Researcher: The target is a DUF2267 domain-containing protein from Methylobacterium: MSETDPSADRAATIERLSERLSGFVQGIGMSGADAREIIDRVIASDPQAGDGDLMAKARTWMLIALG

The starting nanobody, numbered sequentially along its chain, is: QVQLQESGGGLVQAGGSLTLSCAVSGLTSSRNLYGWFRQAPGKEREFVAAIITRGGSTYYTDSVKGRFTISRDNAKNTVFLQMNSLKPEDTAVYYCAARDLRRPYSSSLHGGYGYWGQGTQVTVSS

Predicted complex (target, then binder):
Amino acid sequence: MSETDPSADRAATIERLSERLSGFVQGIGMSGADAREIIDRVIASDPQAGDGDLMAKARTWMLIALG
Amino acid sequence: QVQLQESGGGLVQAGGSLTLSCAVSGLTSSRNLYGWFRQAPGKEREFVAAIITRGGSTYYTDSVKGRFTISRDNAKNTVFLQMNSLKPEDTAVYYCAARDLRRPYSSSLHGGYGYWGQGTQVTVSS
């Protein structure tokens, strides 16, 4: 199995984080599309971070984006 | 008509404490997100803290974690920001903001917080 596409790995990470954050995203009333865009930017901002750190950053960035 | 009015700002020495209050009137929804933001002269407004009324979950920007606490009263009409161990870098106008969580947010509809106060000045002297 070749490692062919960082975009596929990133897409899988976005999907995973979106599922884990779905309760928070629904709780603040943000659309899934907007949340996905923020998650994408968060991953780009710190590509070496683990899921826990990415989720914490994503929640903060979502709260910032509302303001 | 929804109104938010901040109070409790003032001059305080570094290391000191202040409690900010945000009186909320006219907001009939029981499902709200409240936030505190601040803006220092010449800087962009930045997020400080938020609380979701359902469940009471709280969130903070990194620079205030462990020093600031956001809370609400039992009547759900007042939001507080307890600020401890204040630093000169905390000097800013602090704004309370509210979002009715029954209203959907989209990036194509500018502004996720629909209601803002006029701000209260906090000045921390060294």

Modeller: All structures and binding outcomes here are computed, not measured.

Researcher: With S106G and Y113L in CDR3, does the nanobody hold on as well as before?

Modeller: No, it is predicted to hold less well, and no reliable pose emerges. S106 only grazed target D34, whereas Y113 packed against target L66 and G67 and shared a backbone hydrogen bond with L66. Losing that ring may matter more.

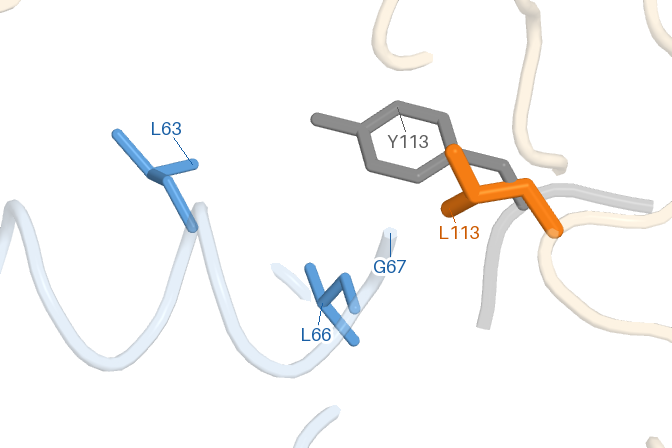
Y113L, overlaid on the earlier pose near target L63, L66 and G67, with the old side chain gray, the new orange and the target blue. Here and below, any dashes link polar atoms that lie close in one sampled model; some don't hold up in repeat predictions, and the text doesn't count them.

Researcher: Is the design with L101V and S106Y, both in CDR3, worse than the start?

Modeller: No, it is predicted to bind better and becomes the working design. The shorter V101 keeps target I28 and adds G27, while Y106 rests on target S31. Binder I52 gains contact with target G27 and I28, and binder Y105 gains a backbone hydrogen bond with target S31. Both loops may sit more snugly.

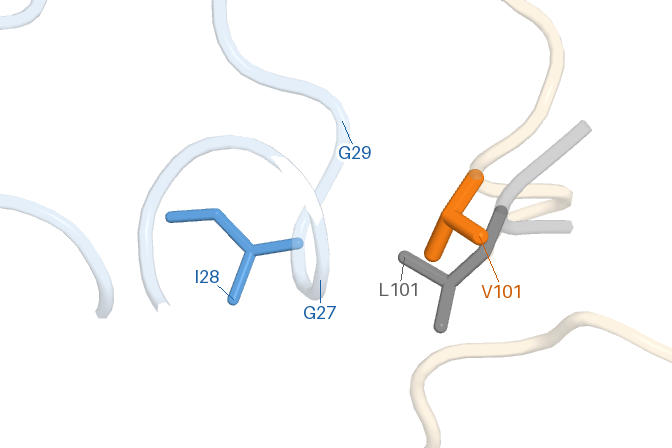
L101V beside target G27, I28 and G29.

Researcher: Would Y59L in CDR2, together with V101D, mature affinity?

Modeller: No, predicted affinity erodes sharply, leaving no dependable pose. Binder Y59 covered target F24, R59 and L63, a span leucine may not match. Aspartate also brings charge to the nonpolar contact with target G27 and I28.

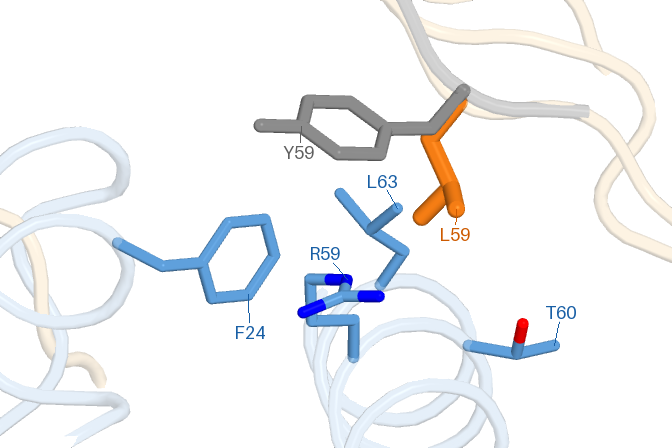
Y59L overlaid on the earlier pose near target F24, R59, T60 and L63.

Researcher: Up, down or flat: what do Y105R and G112Y in CDR3 do to binding?

Modeller: Far down in the prediction, with the pose uncertain. Y105 lay against target M30, D34 and L66, its backbone bonded to G29 and S31. Flexible arginine may fill that space poorly, and tyrosine may crowd the spot where G112 skimmed target L66.

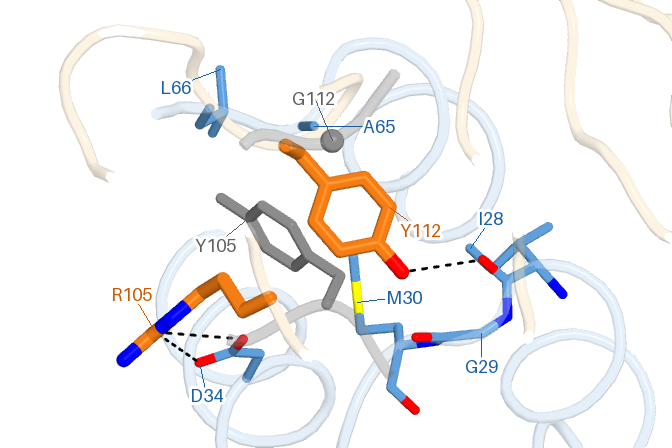
Y105R and G112Y near target G29, M30, D34 and L66.

Researcher: Do L33F in CDR1 and Y105I make a better binder?

Modeller: No, a much worse one is predicted, without a settled pose. L33 fitted against target I28 and L63, where phenylalanine may be too bulky. Isoleucine at 105 is hydrophobic but lacks tyrosine's flat face and reach.

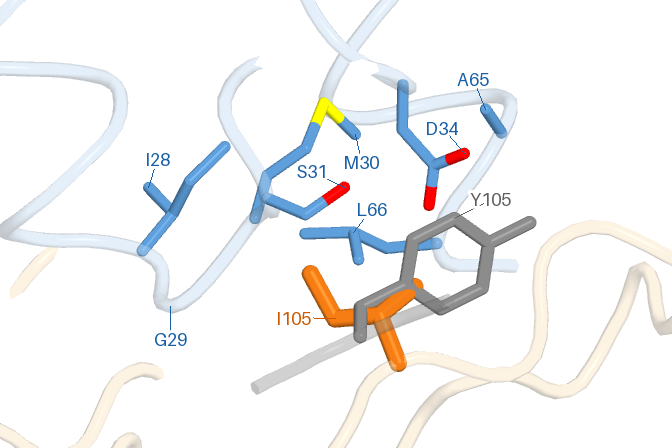
Y105I near target G29, M30, S31, D34 and L66.

Researcher: Does the design with R99K and G112H in CDR3 outperform the working design?

Modeller: No, it is predicted to fall far short. K99 touches target G29 and L66 but lacks arginine's hydrogen bonds to the I28 and G29 backbone. H112 merely brushes target A65 and L66. Binder Y105 loses target M30 and its backbone-to-backbone bonds with G29 and S31, suggesting a displaced loop.

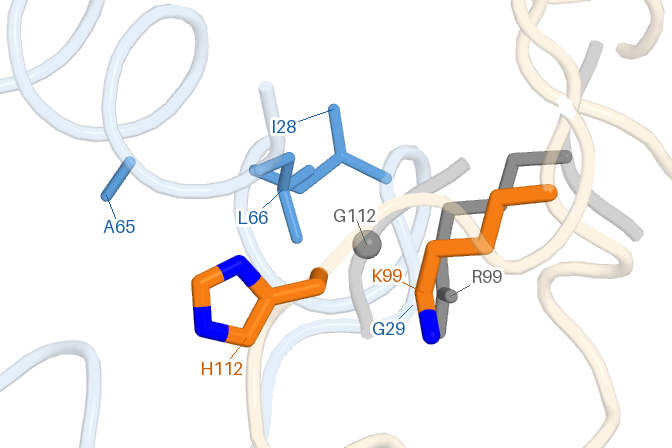
R99K and G112H near target I28, G29, A65 and L66.

Researcher: With S30D in CDR1 and Y113L, does it hold on as well?

Modeller: No, the predicted hold is far weaker, with no trustworthy pose. Binder S30 had no steady contact. Both designs containing Y113L have lost ground, which hints that target L66 and G67 suit the ring, though neither isolates it.

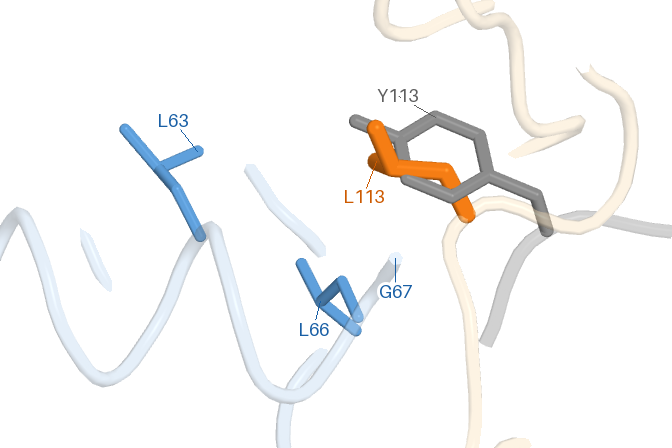
Y113L near target L63, L66 and G67.

Researcher: Is R99K with Y105N worse than the working design?

Modeller: Yes, it is predicted to be worse. Small, polar N105 only grazes target G29, D34 and L66, and K99 keeps just G29. Binder Y106 leaves target S31, and binder S107 loses its backbone bond to target D34. The ring at 105 seems to support its neighbours.

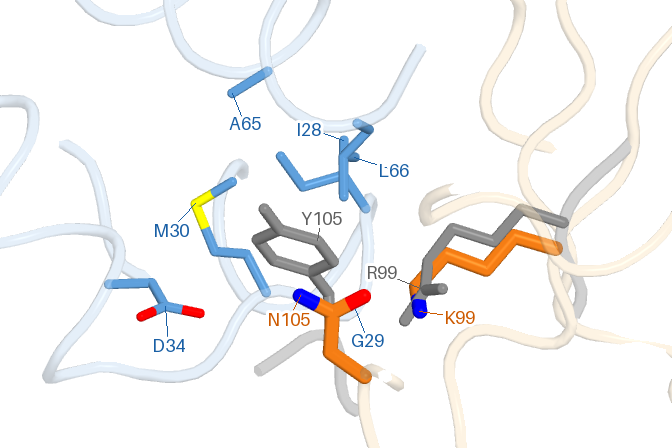
Y105N and R99K near target I28, G29, M30, D34 and L66.

Researcher: Would A50G in CDR2, with Y113W, mature affinity?

Modeller: No, predicted affinity erodes. W113 keeps tyrosine's contacts and adds packing and a hydrogen bond with target L63, while binder Y105 gains a bond to target A65. But G50 no longer reaches L63, and framework residues F47 and W116 lose target I64 and G67 respectively. Those losses may outweigh the gains.

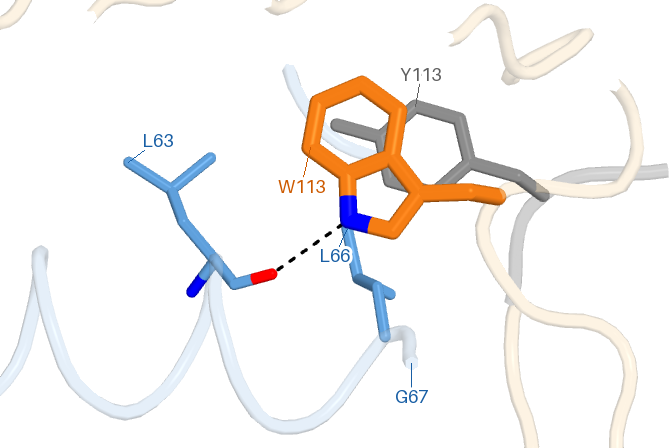
Y113W beside target L63, L66 and G67.

Researcher: Up, down or flat for V101R alone?

Modeller: Steeply down in the prediction, with no reliable pose. Valine nestled against target G27 and I28. Both charged replacements have fared badly, so this spot probably prefers a compact nonpolar group.

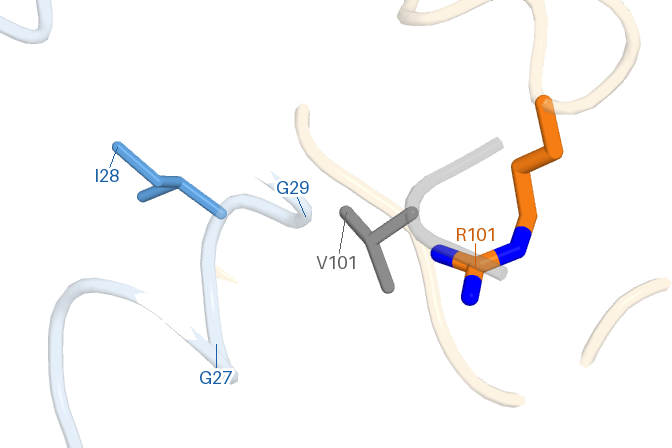
V101R overlaid on the earlier pose near target G27, I28 and G29.

Researcher: Do Y59F and Y113R make a better binder?

Modeller: No, a far worse one is predicted, and its pose is unresolved. F59 keeps the ring that met target F24, R59 and L63, dropping only the hydroxyl. R113 swaps the ring against target L66 and G67 for a charged chain, plausibly the greater disruption.

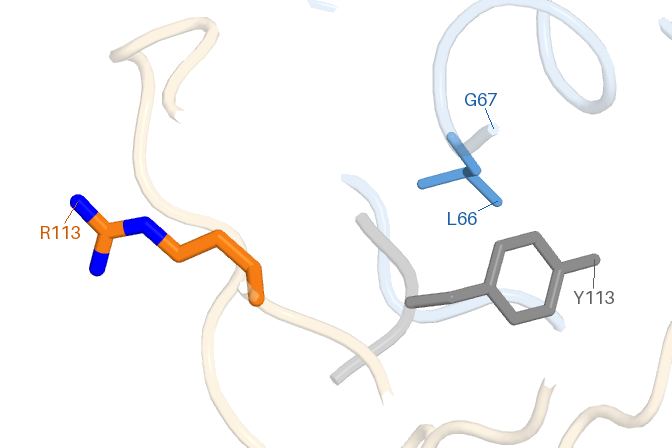
Y113R overlaid on the earlier pose near target L66 and G67.

Researcher: Do I52L and Y59W, both in CDR2, outperform the working design?

Modeller: No, they are predicted to underperform it. I52 touched target F24, G27 and I28, whereas L52 just skims G27. W59 keeps target F24 and L63 but loses R59, so the larger ring brings no extra coverage.

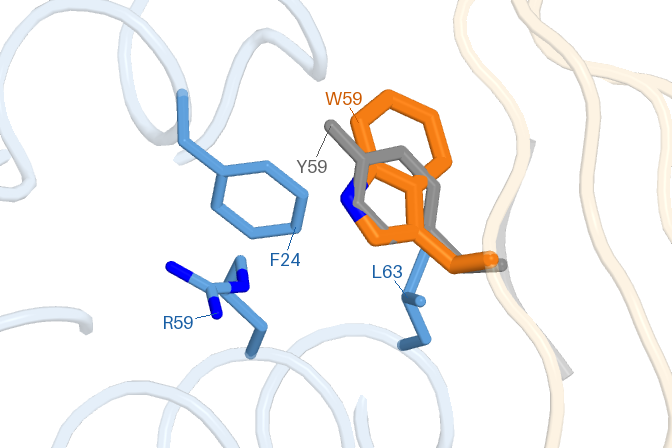
Y59W beside target F24, R59 and L63.

Researcher: With Y59R and Y105G, does it hold on as well?

Modeller: No, it is predicted to hold far less well, with no convincing pose. The new arginine may be repelled by target R59, and glycine removes the side chain that lay against target M30, D34 and L66.

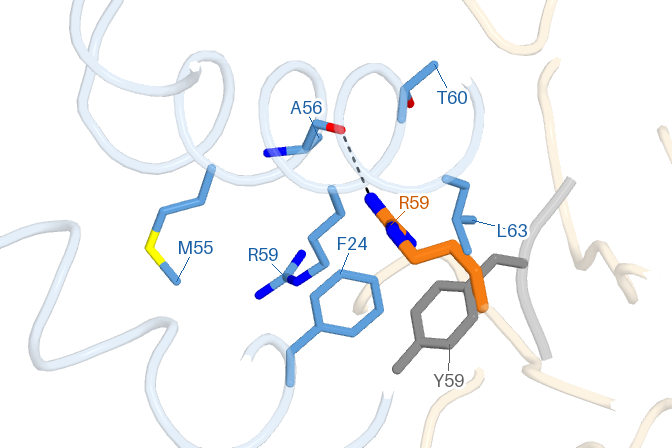
Y59R near target F24, R59, T60 and L63.

Researcher: Is I52L with R99K worse than the working design?

Modeller: No, it is predicted to be better, and both edits carry forward. L52 keeps only target I28, and K99 packs against target G29 and L66 without arginine's hydrogen bonds. These sparser contacts don't explain the gain. Each edit appeared earlier in a losing pair, so the partner edits may have caused those losses.

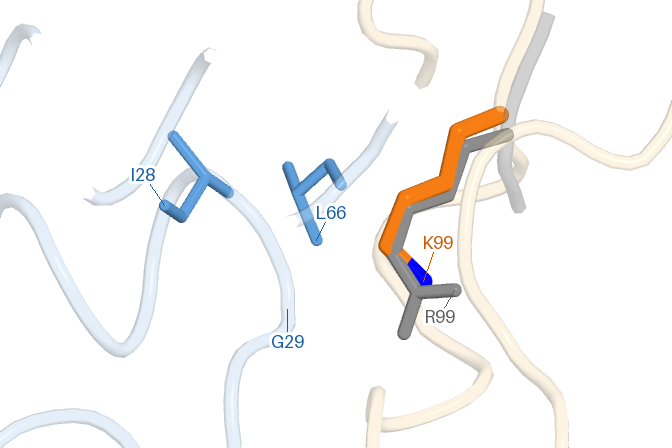
R99K beside target I28, G29 and L66.

Researcher: Would H110G in CDR3 mature affinity?

Modeller: Yes, predicted affinity improves, making this the working design. Neither residue touches the target steadily, and binder W116 loses target G67. Glycine may let the loop bend more comfortably, but the contacts offer no explanation.

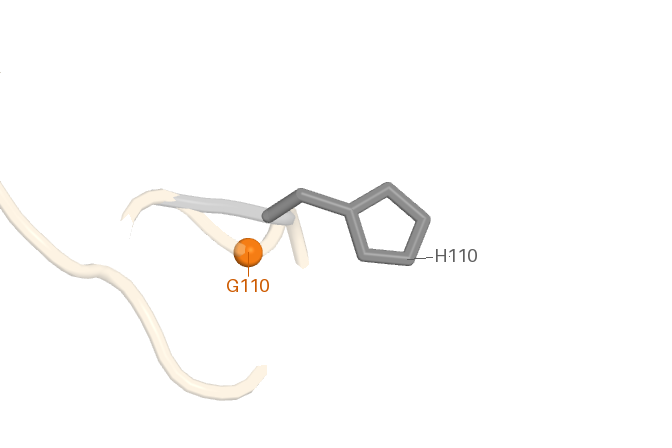
H110G, with no target residue close enough to draw.

Researcher: Up, down or flat for R103S in CDR3?

Modeller: Far down, by prediction. Both residues only brush target G29, and binder W116 regains target G67, so contacts don't account for it. Arginine may contribute through loop shape or charge.

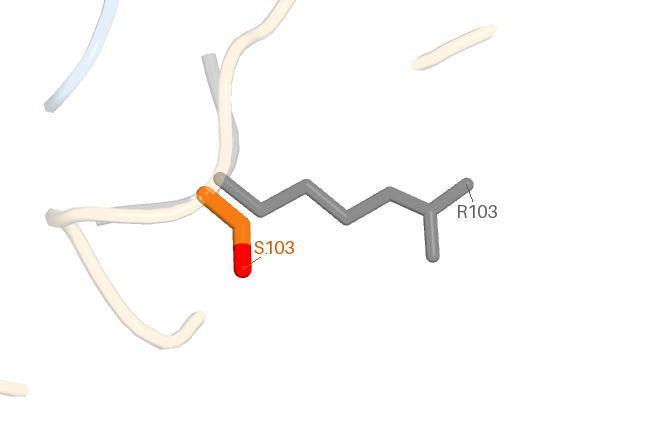
R103S, with no target residue near enough to show.

Researcher: Does Y106L make a better binder?

Modeller: No, a worse one is predicted. Leucine still touches target S31, but tyrosine's broad ring and polar tip may suit that polar spot better.

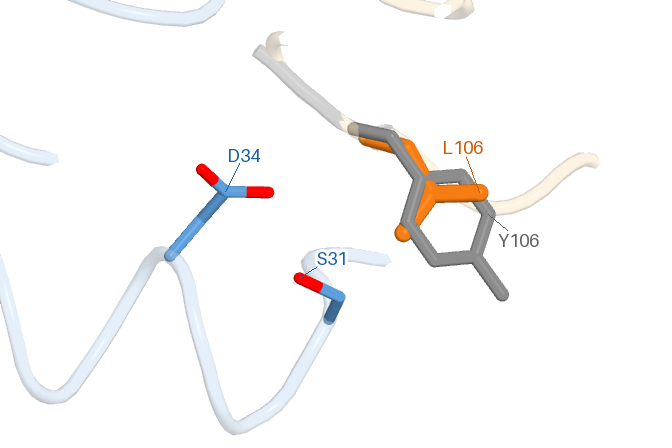
Y106L beside target S31 and D34.

Researcher: Which design is best overall?

Modeller: The one carrying I52L, R99K, L101V, S106Y and H110G. It has a confidently modelled interface and is predicted to bind far better than the start: QVQLQESGGGLVQAGGSLTLSCAVSGLTSSRNLYGWFRQAPGKEREFVAAILTRGGSTYYTDSVKGRFTISRDNAKNTVFLQMNSLKPEDTAVYYCAAKDVRRPYYSSLGGGYGYWGQGTQVTVSS

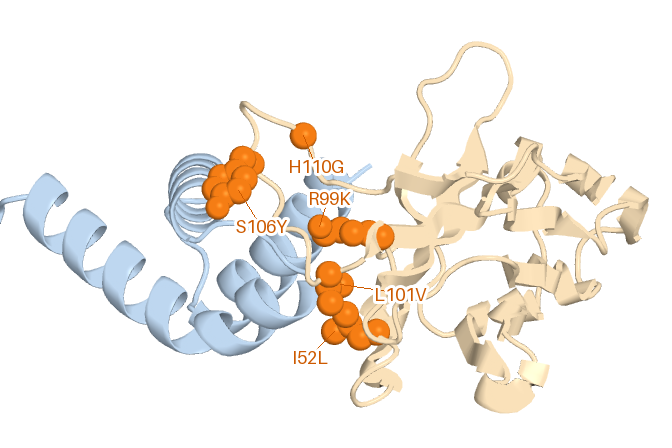
The final complex, with the target pale blue, the binder pale orange and the changed side chains as orange spheres.

Researcher: What does this target want from a binder?

Modeller: The predictions favor nonpolar cover for target F24, I28, L63, I64 and L66, supplied by binder L33, F47, A50, L52, Y59, a compact V101 and the chain of K99. Binder Y105 and Y113 combine ring packing with backbone hydrogen bonds, Y105 to target G29 and S31, and Y113 to target L66. Binder Y106 covers target S31, S107 hydrogen-bonds to target D34, and framework F37 and R45 hold target G67.

They also favor glycine at binder 110 and arginine at 103, despite little or no contact. They disfavor charge at 101 and leucine at 106. Replacing the tyrosines at 59, 105 or 113, or enlarging G112, looks risky too, though those edits always came paired with another.